Minibinder variants against an L-fucosyltransferase

The target is an L-fucosyltransferase from Nostocaceae.

Target sequence: MQNLDNFQPLAKYQENVASLISSIRKQTDIVIGVHIRQGDYQKHQGGRYFYTVEQYLKVMEDVIELFPNQKVTFLICSNNQQDPKYFQHLSYVYGNNHIIEDMYSLAKCDYIITPPSSYTMWASFYGEKPLYMIRNTTKSPKIKDFVHFYQWKGVFSYDEDWSKSFWEWTH

Starting binder sequence: MKDEGFDLEEFLREQVKHQSKRGSLKDLSIMLVPLLKDFSHQVPGFDFDESKKILEKVVKDHQK

Computed backbone of the complex, before any changes:
């Protein structure tokens, strides 16, 4: 029975997510999920979708300006440890560092910022939440660049086969 | 990603149950395949081919 102590049923993950999201929403007007994917992305597709923390920060800072007079807090979910010093000038909370909990947490945010990733596209689809996919780290996103799943076709043309295939699978 | 102990079948049954009201079950199952592949890249020991078998079982059971 030793492995039973490591197993957690789905309801426990969802309770952890609800607790996290509730605590964030007590202190902010807008919750924006940020999926930072480094590690394996350094070599994935020749590093095409590997971004530095500074590149993520530029996008995050630009997005704050889309919500004037509202407090924005970022929920940062990353497959790497991130040094908190990078985010000290922002309102932020780290995710629970668990693949299932982080997916559900992103799905409960108001908006999602992400590199190209099936993981966050599923979170956006599941939670019916608008998603901005970073394809050019020097571009400042506009609110219209955050799109719902039914608007994905033709919008995410950073990788023709990937975006076309996923869109066809959703419809 | 620190936890390798989650019950994939339970998770997939929840995804299928939650989303089946929003579209065809066939399309939903196809959408979950890229997610399973992403898990196999992030979660040590996660077997993509076995996860697809679990998804097929979950989809078949839901159709009954």
């Amino acid at each position: 029975m030793q492995n039973l102590d490591n197993f957690q049923p789905l309801a426990k993950y969802q309770e952890n997510v609800a607790s996290l999201i509730s605590s964030i929403r007590k202190q902010t007007d807008i919750v924006i999920g940020v999926h930072i994917r480094q590690g394996d992305y350094q070599k994935h597709q020749g590093g095409r979708y590997f971004y530095t923390v500074e590149q993520y920060l530029k996008v995050m800072e630009d997005v704050i300006e889309l919500f004037p007079n509202q407090k924005v807090t970022f929920l940062i979910c990353s497959n790497n440890q991130q040094d908190p010093k990078y985010f000290q000038h922002l309102s932020y909370v780290y995710g629970n560092n668990h693949i299932i909990e982080d997916m559900y947490s992103l799905a409960k945010c108001d908006y999602i910022i992400t590199p190209p990733s099936s993981y966050t596209m599923w979170a956006s689809f599941y939670g019916e939440k608008p998603l901005y996919m970073i394809r050019n780290t020097t571009k400042s996103p506009k609110i219209k660049d955050f799109v719902h799943f039914y608007q994905w076709k033709g919008v995410f043309s950073y990788d023709e086969d990937w975006s076309k295939s996923f869109w066809e699978w959703t419809h | 990603m620190k936890d390798e102990g989650f019950d994939l079948e339970e998770f997939l049954r929840e995804q299928v149950k939650h989303q089946s009201k929003r579209g065809s079950l066939k399309d939903l199952s196809i959408m979950l395949v890229p997610l399973l592949k992403d898990f196999s890249h992030q979660v040590p020991g996660f077997d993509f081919d076995e996860s697809k078998k679990i998804l097929e079982k979950v989809v078949k059971d839901h159709q009954k």

All structures and binding changes here are computed predictions, not measurements.

E14R, in the binder's first helix, is expected to weaken the complex greatly. Arginine keeps the glutamate's contact with the target's L10, but the binder settles differently and its E10 loses L10. The longer, oppositely charged side chain may be hard to accommodate here. The starting design remains the incumbent.

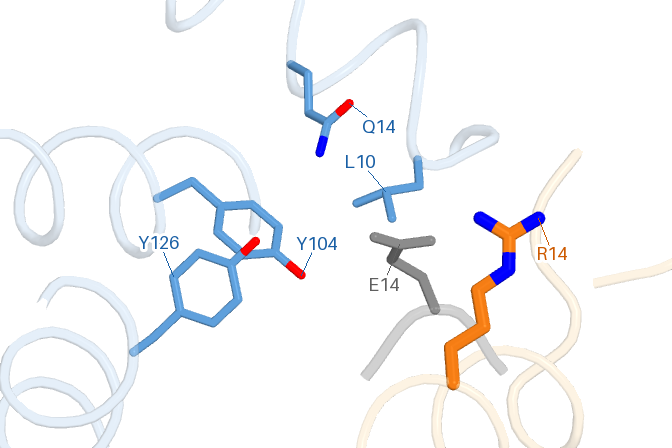
E14R near the target's L10, Y104 and Y126, with the old side chain gray, the new one orange and target residues blue. In every panel, a dashed line is a polar contact in that particular model; the text goes by what most predictions agree on, which may be fewer bonds.

For predicted binding, the combination of D3L, H18F and I30W is neutral. Binder L3 gives the opening loop a new contact with the target's I99, F18 rests against the target's Y126 as histidine did, and position 30 still makes no lasting contact. The added hydrophobic bulk brings no net gain and is not kept.

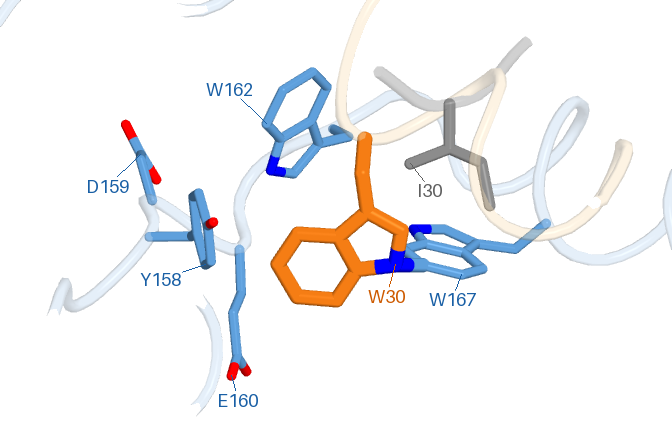
I30W near the target's Y158, W162 and W167, with the old binder overlaid on the new pose.

The computed effect of E10K on binding is unfavorable. The first-helix glutamate lies against the target's P9 and L10, whereas lysine only grazes L10. That lost packing may explain the decline, and E10 stays.

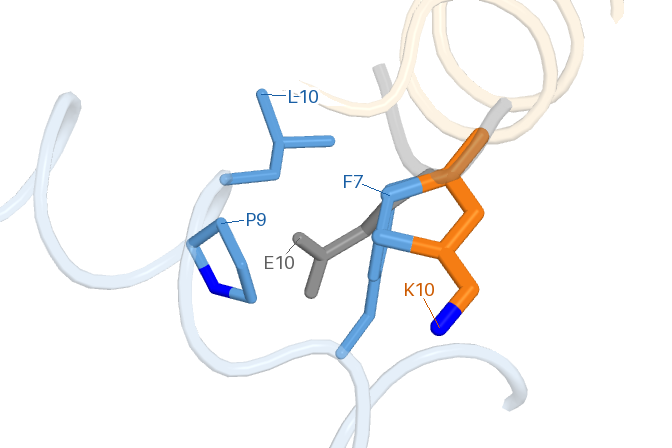
E10K beside the target's F7, P9 and L10.

Set against the incumbent, the E10M variant is inferior in predicted binding. Methionine keeps the target's P9 but loses L10. Since both a positive and a neutral replacement do worse, this spot seems to suit glutamate's shape or charge, and it is retained.

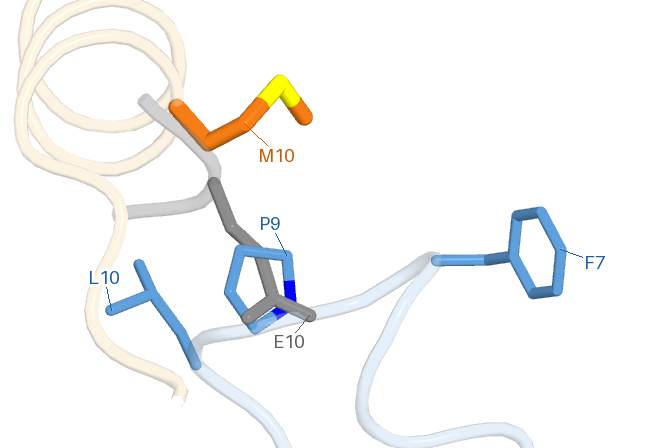
E10M beside the target's F7, P9 and L10.

The F39L variant is predicted to be a stronger binder than the incumbent. In the second helix, leucine keeps phenylalanine's contacts with the target's I99 and Y119 and gives up I100. Two contacts elsewhere also lapse, but binder E14 gains hydrogen bonds to the target's Y104 and Y126. The smaller side chain may let the first helix seat better. This variant becomes the incumbent.

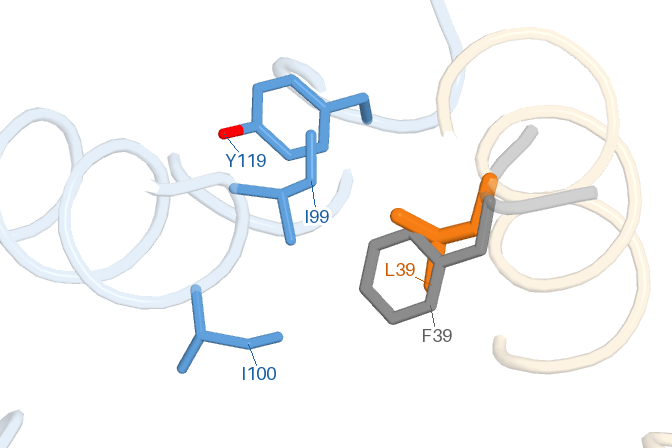
F39L among the target's I99, I100 and Y119.

P34H is expected to leave the complex about as stable as before. Histidine meets the target's W162 from the second helix, as proline did. The binder moves, and its E10 and H18 lose hydrogen bonds to the target backbone. The substitution is not adopted here.

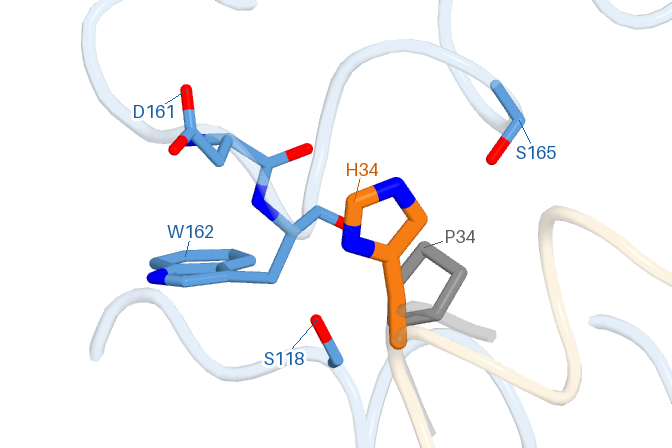
P34H near the target's S118, W162 and S165.

For modelled binding, R22M with I30V and P34H is beneficial. At the end of the first helix, methionine stays against the target's F125 but gives up arginine's hydrogen bond to that residue's backbone and its salt bridge with E128. Binder H18 and K21 also reach F125, while E14 loses its bond to the target's Y104. V30 drops isoleucine's contacts with the target's S165 and W169, and H34 keeps W162.

P34H alone is neutral, so the gain presumably involves one of the other substitutions or the combination. The salt bridge appears dispensable. All three carry forward.

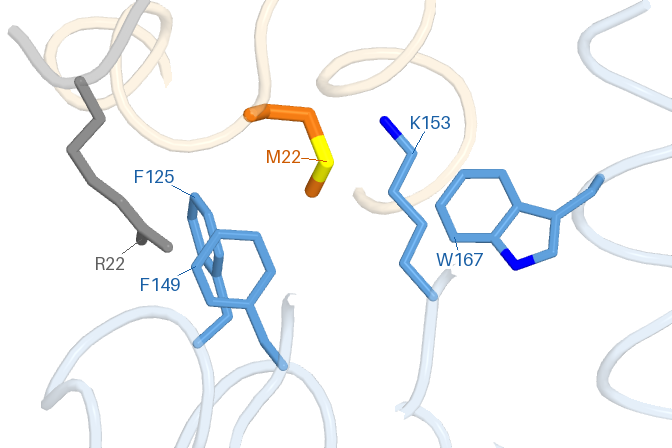
R22M near the target's F125, F149 and K153, with the old binder overlaid on the new pose.

The predicted effect of E4S with F11M is strongly unfavorable. In the first helix, F11 spans the target's I100, M103 and Y104, while methionine reaches only I100. In the loop, S4 loses glutamate's contact with the target's I99 and only brushes H98, to which binder G5 loses a hydrogen bond. Removing a broad ring from a hydrophobic patch is a plausible cause, though the loop may contribute. Neither substitution is kept.

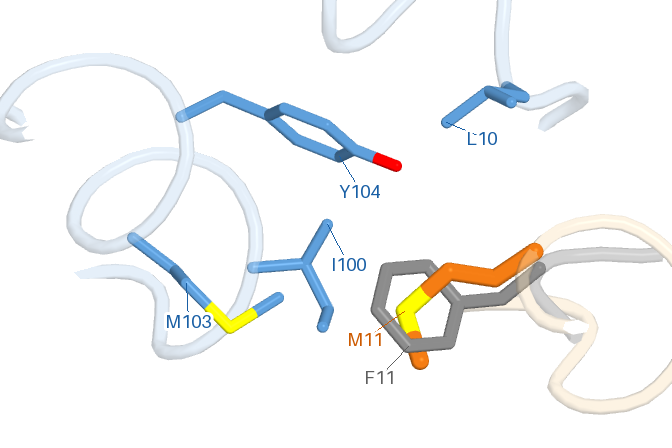
F11M among the target's L10, I100, M103 and Y104.

Compared with the incumbent, the E10F, H34Y and L35V variant is far inferior in predicted binding. It has no reliable placement on the target, so only the old contacts can be read. Binder E10 hydrogen-bonds to the backbone of the target's L10, which a phenylalanine side chain cannot do. H34 meets the target's W162, and L35 lies against Y119 and W122, which the shorter valine may not reach. The blame cannot be divided, and the incumbent stands.

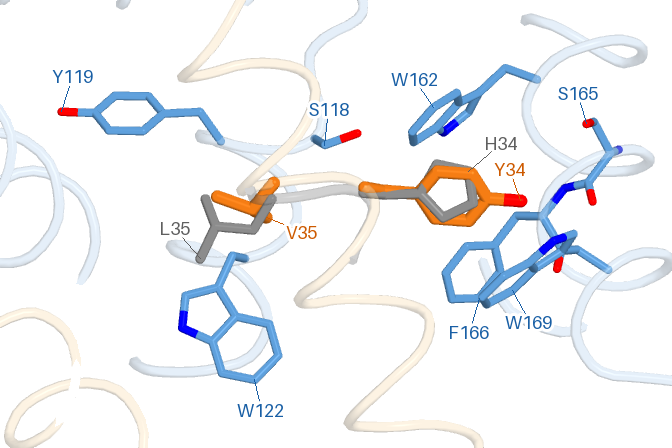
H34Y and L35V near the target's Y119, W122 and W162, with the variant overlaid on the earlier pose.

The D7W variant is computed to be a much weaker binder than the incumbent. The loop aspartate hardly meets the target's F7, while tryptophan lies against P9 and I100. However, the binder is displaced: its G5 loses backbone hydrogen bonds to the target's Y13 and H98, and its F6 loses I99. The large ring seems to gain contacts at its neighbors' expense, so D7 stays.

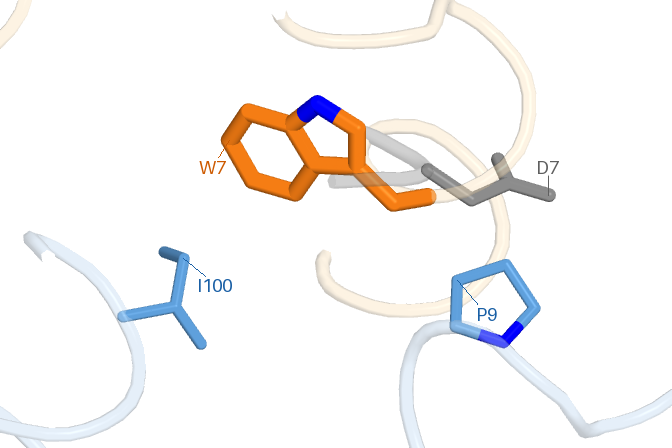
D7W beside the target's P9 and I100, with the old binder overlaid on the new pose.

G23A with Q42M is expected to strengthen the complex. Between the helices, alanine adds a faint touch on the target's F125. In the second helix, methionine keeps glutamine's contacts with the target's R37 and I99 and adds Y119, an aromatic neighbor that suits a flexible, nonpolar side chain. Binder E14 regains its hydrogen bond to the target's Y104, while H18 and K21 release F125. Either substitution could be responsible, and the pair becomes the incumbent.

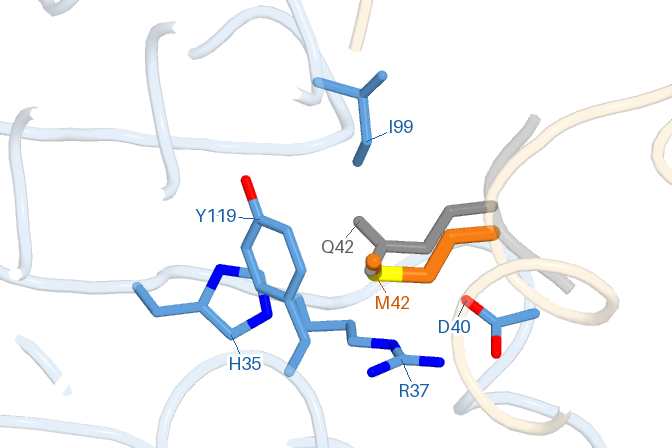
Q42M among the target's R37, I99 and Y119.

For predicted binding, D27K with M31I is highly detrimental. In the second helix, M31 reaches four target aromatics: W122, F125, F166 and W169. Isoleucine keeps only W122 and adds F156, while K27 trades a marginal contact with W169 for W162. The shorter, branched side chain probably fits the aromatic cluster less well, although the charge reversal may also matter. Both are dropped.

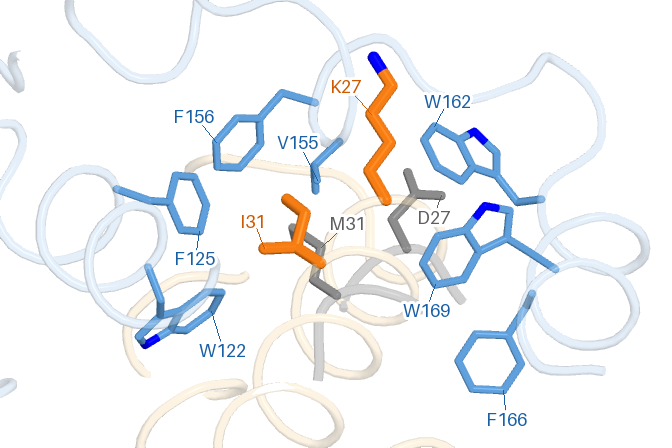
M31I and D27K near the target's W122, F125, W162 and W169.

The modelled effect of F11V with D38A is very unfavorable, and no dependable complex emerges. Valine is much smaller than the ring covering the target's I100, M103 and Y104. Alanine cannot reproduce second-helix D38's salt bridge to the target's R37 or its hydrogen bonds to S117 and the backbone of S118 and Y119. Either loss might suffice, and both original residues stay.

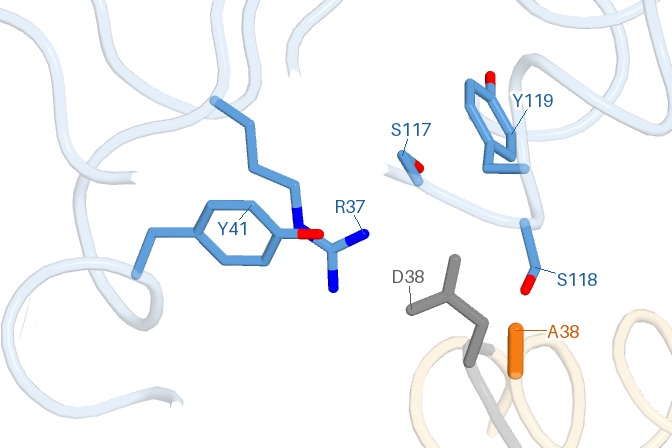
D38A beside the target's R37, S117, S118 and Y119.

Against the incumbent, the K2H, F6W and Q15V variant is predicted to bind far worse, and its position on the target is uncertain. Binder K2 has no regular partner, but F6 nestles against the target's Y13, I99 and I100, where tryptophan may be too large. Q15 hydrogen-bonds to the target's Y104 and W122, which valine's side chain cannot do. The causes are not separable, and none of the three is kept.

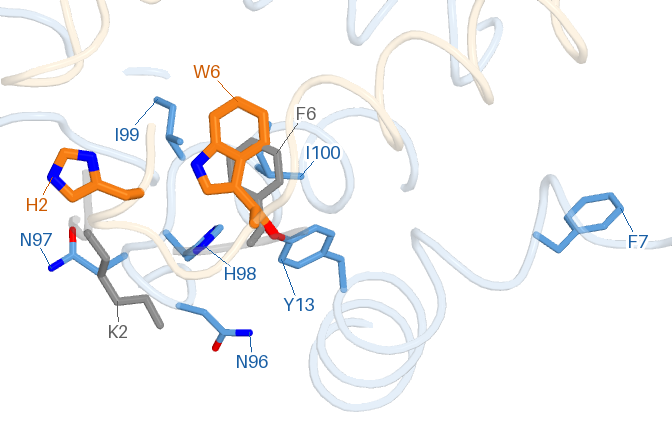
F6W and K2H near the target's Y13, H98, I99 and I100.

The L28A and L32M variant is modelled as a weaker binder than the incumbent. In the second helix, alanine loses leucine's contact with the target's F125 and only skims W122, while M32 keeps W122. Binder H18 and K21 return to F125, and E14 again loses its bond to the target's Y104. Thinner cover of the aromatic surface is a possible cause. Both leucines stay.

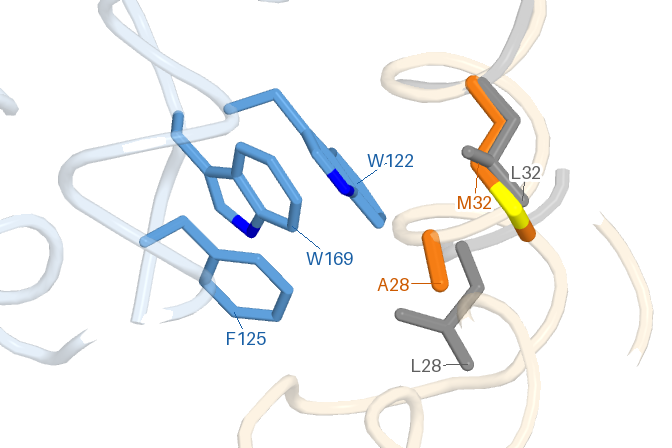
L28A and L32M near the target's W122, F125 and W169.

K2S with L39I is expected to leave binding essentially unchanged. Binder position 2 remains free of lasting contacts, and isoleucine meets the target's I99 and Y119 just as leucine does. This site seems to accept either aliphatic shape. The incumbent is retained.

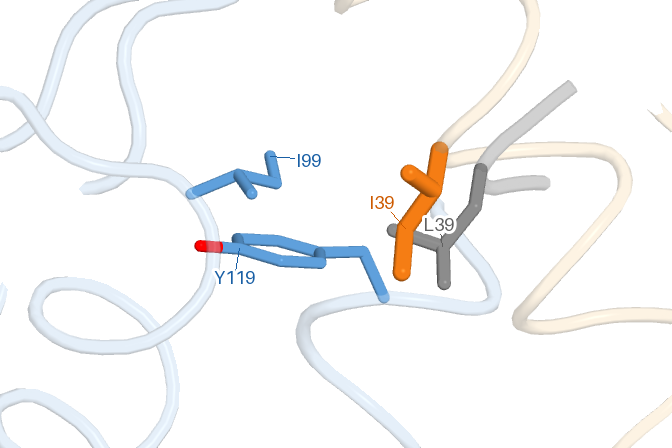
L39I beside the target's I99 and Y119.

For computed binding, E14D with L32D and L39K is severely detrimental, leaving no trustworthy arrangement of the complex. Aspartate may be too short for E14's hydrogen bonds to the target's Y104 and Y126. The other substitutions put charges where leucines cover the target's W122, I99 and Y119, and burying charge is generally costly. Any of the three could contribute, and none is kept.

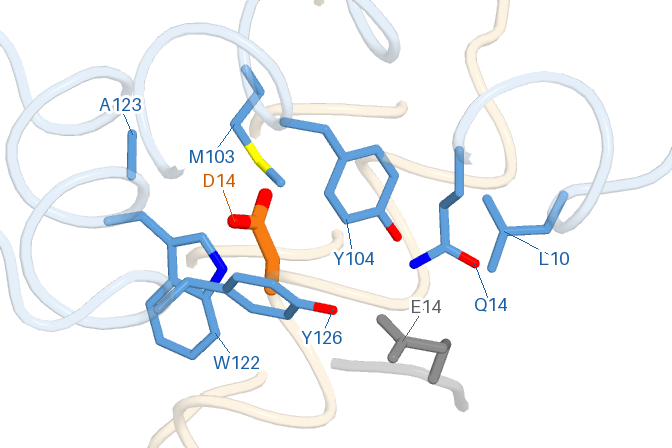
E14D near the target's L10, Y104 and Y126, with the variant overlaid on the earlier pose.

The best design carries R22M, G23A, I30V, P34H, F39L and Q42M. It is predicted to bind far better than the start, with a confidently modelled interface.

Final binder sequence: MKDEGFDLEEFLREQVKHQSKMASLKDLSVMLVHLLKDLSHMVPGFDFDESKKILEKVVKDHQK

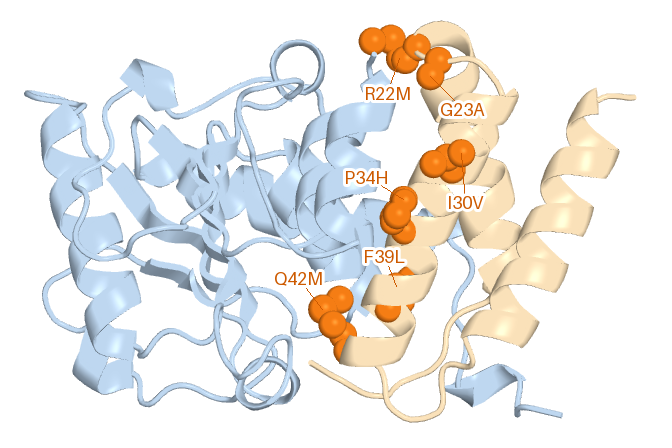
The final complex, with the target pale blue, the binder pale orange and side chains that differ from the start as orange spheres.

The predictions favor a binder that covers this target's hydrophobic surface with well-fitted side chains. That means phenylalanines at binder positions 6 and 11 around the target's I100, and M22, L28, M31, L32 and L35 along the aromatic face around its W122 and F125. Against the target's I99 and Y119, they favor leucine or isoleucine at 39, with methionine at 42.

The favored polar anchors are binder E10 at the target's L10 backbone, E14 at Y104 and Y126, Q15 at Y104 and W122, and D38 at R37 and the S117 to Y119 segment. Support for many of these positions comes from contacts and combined substitutions, so their individual weight is uncertain.

The predictions argue against arginine at 14, lysine or methionine at 10, and tryptophan at 7. Less directly, they disfavor trimming the hydrophobic anchors, removing the polar ones, or placing charges at 32 and 39.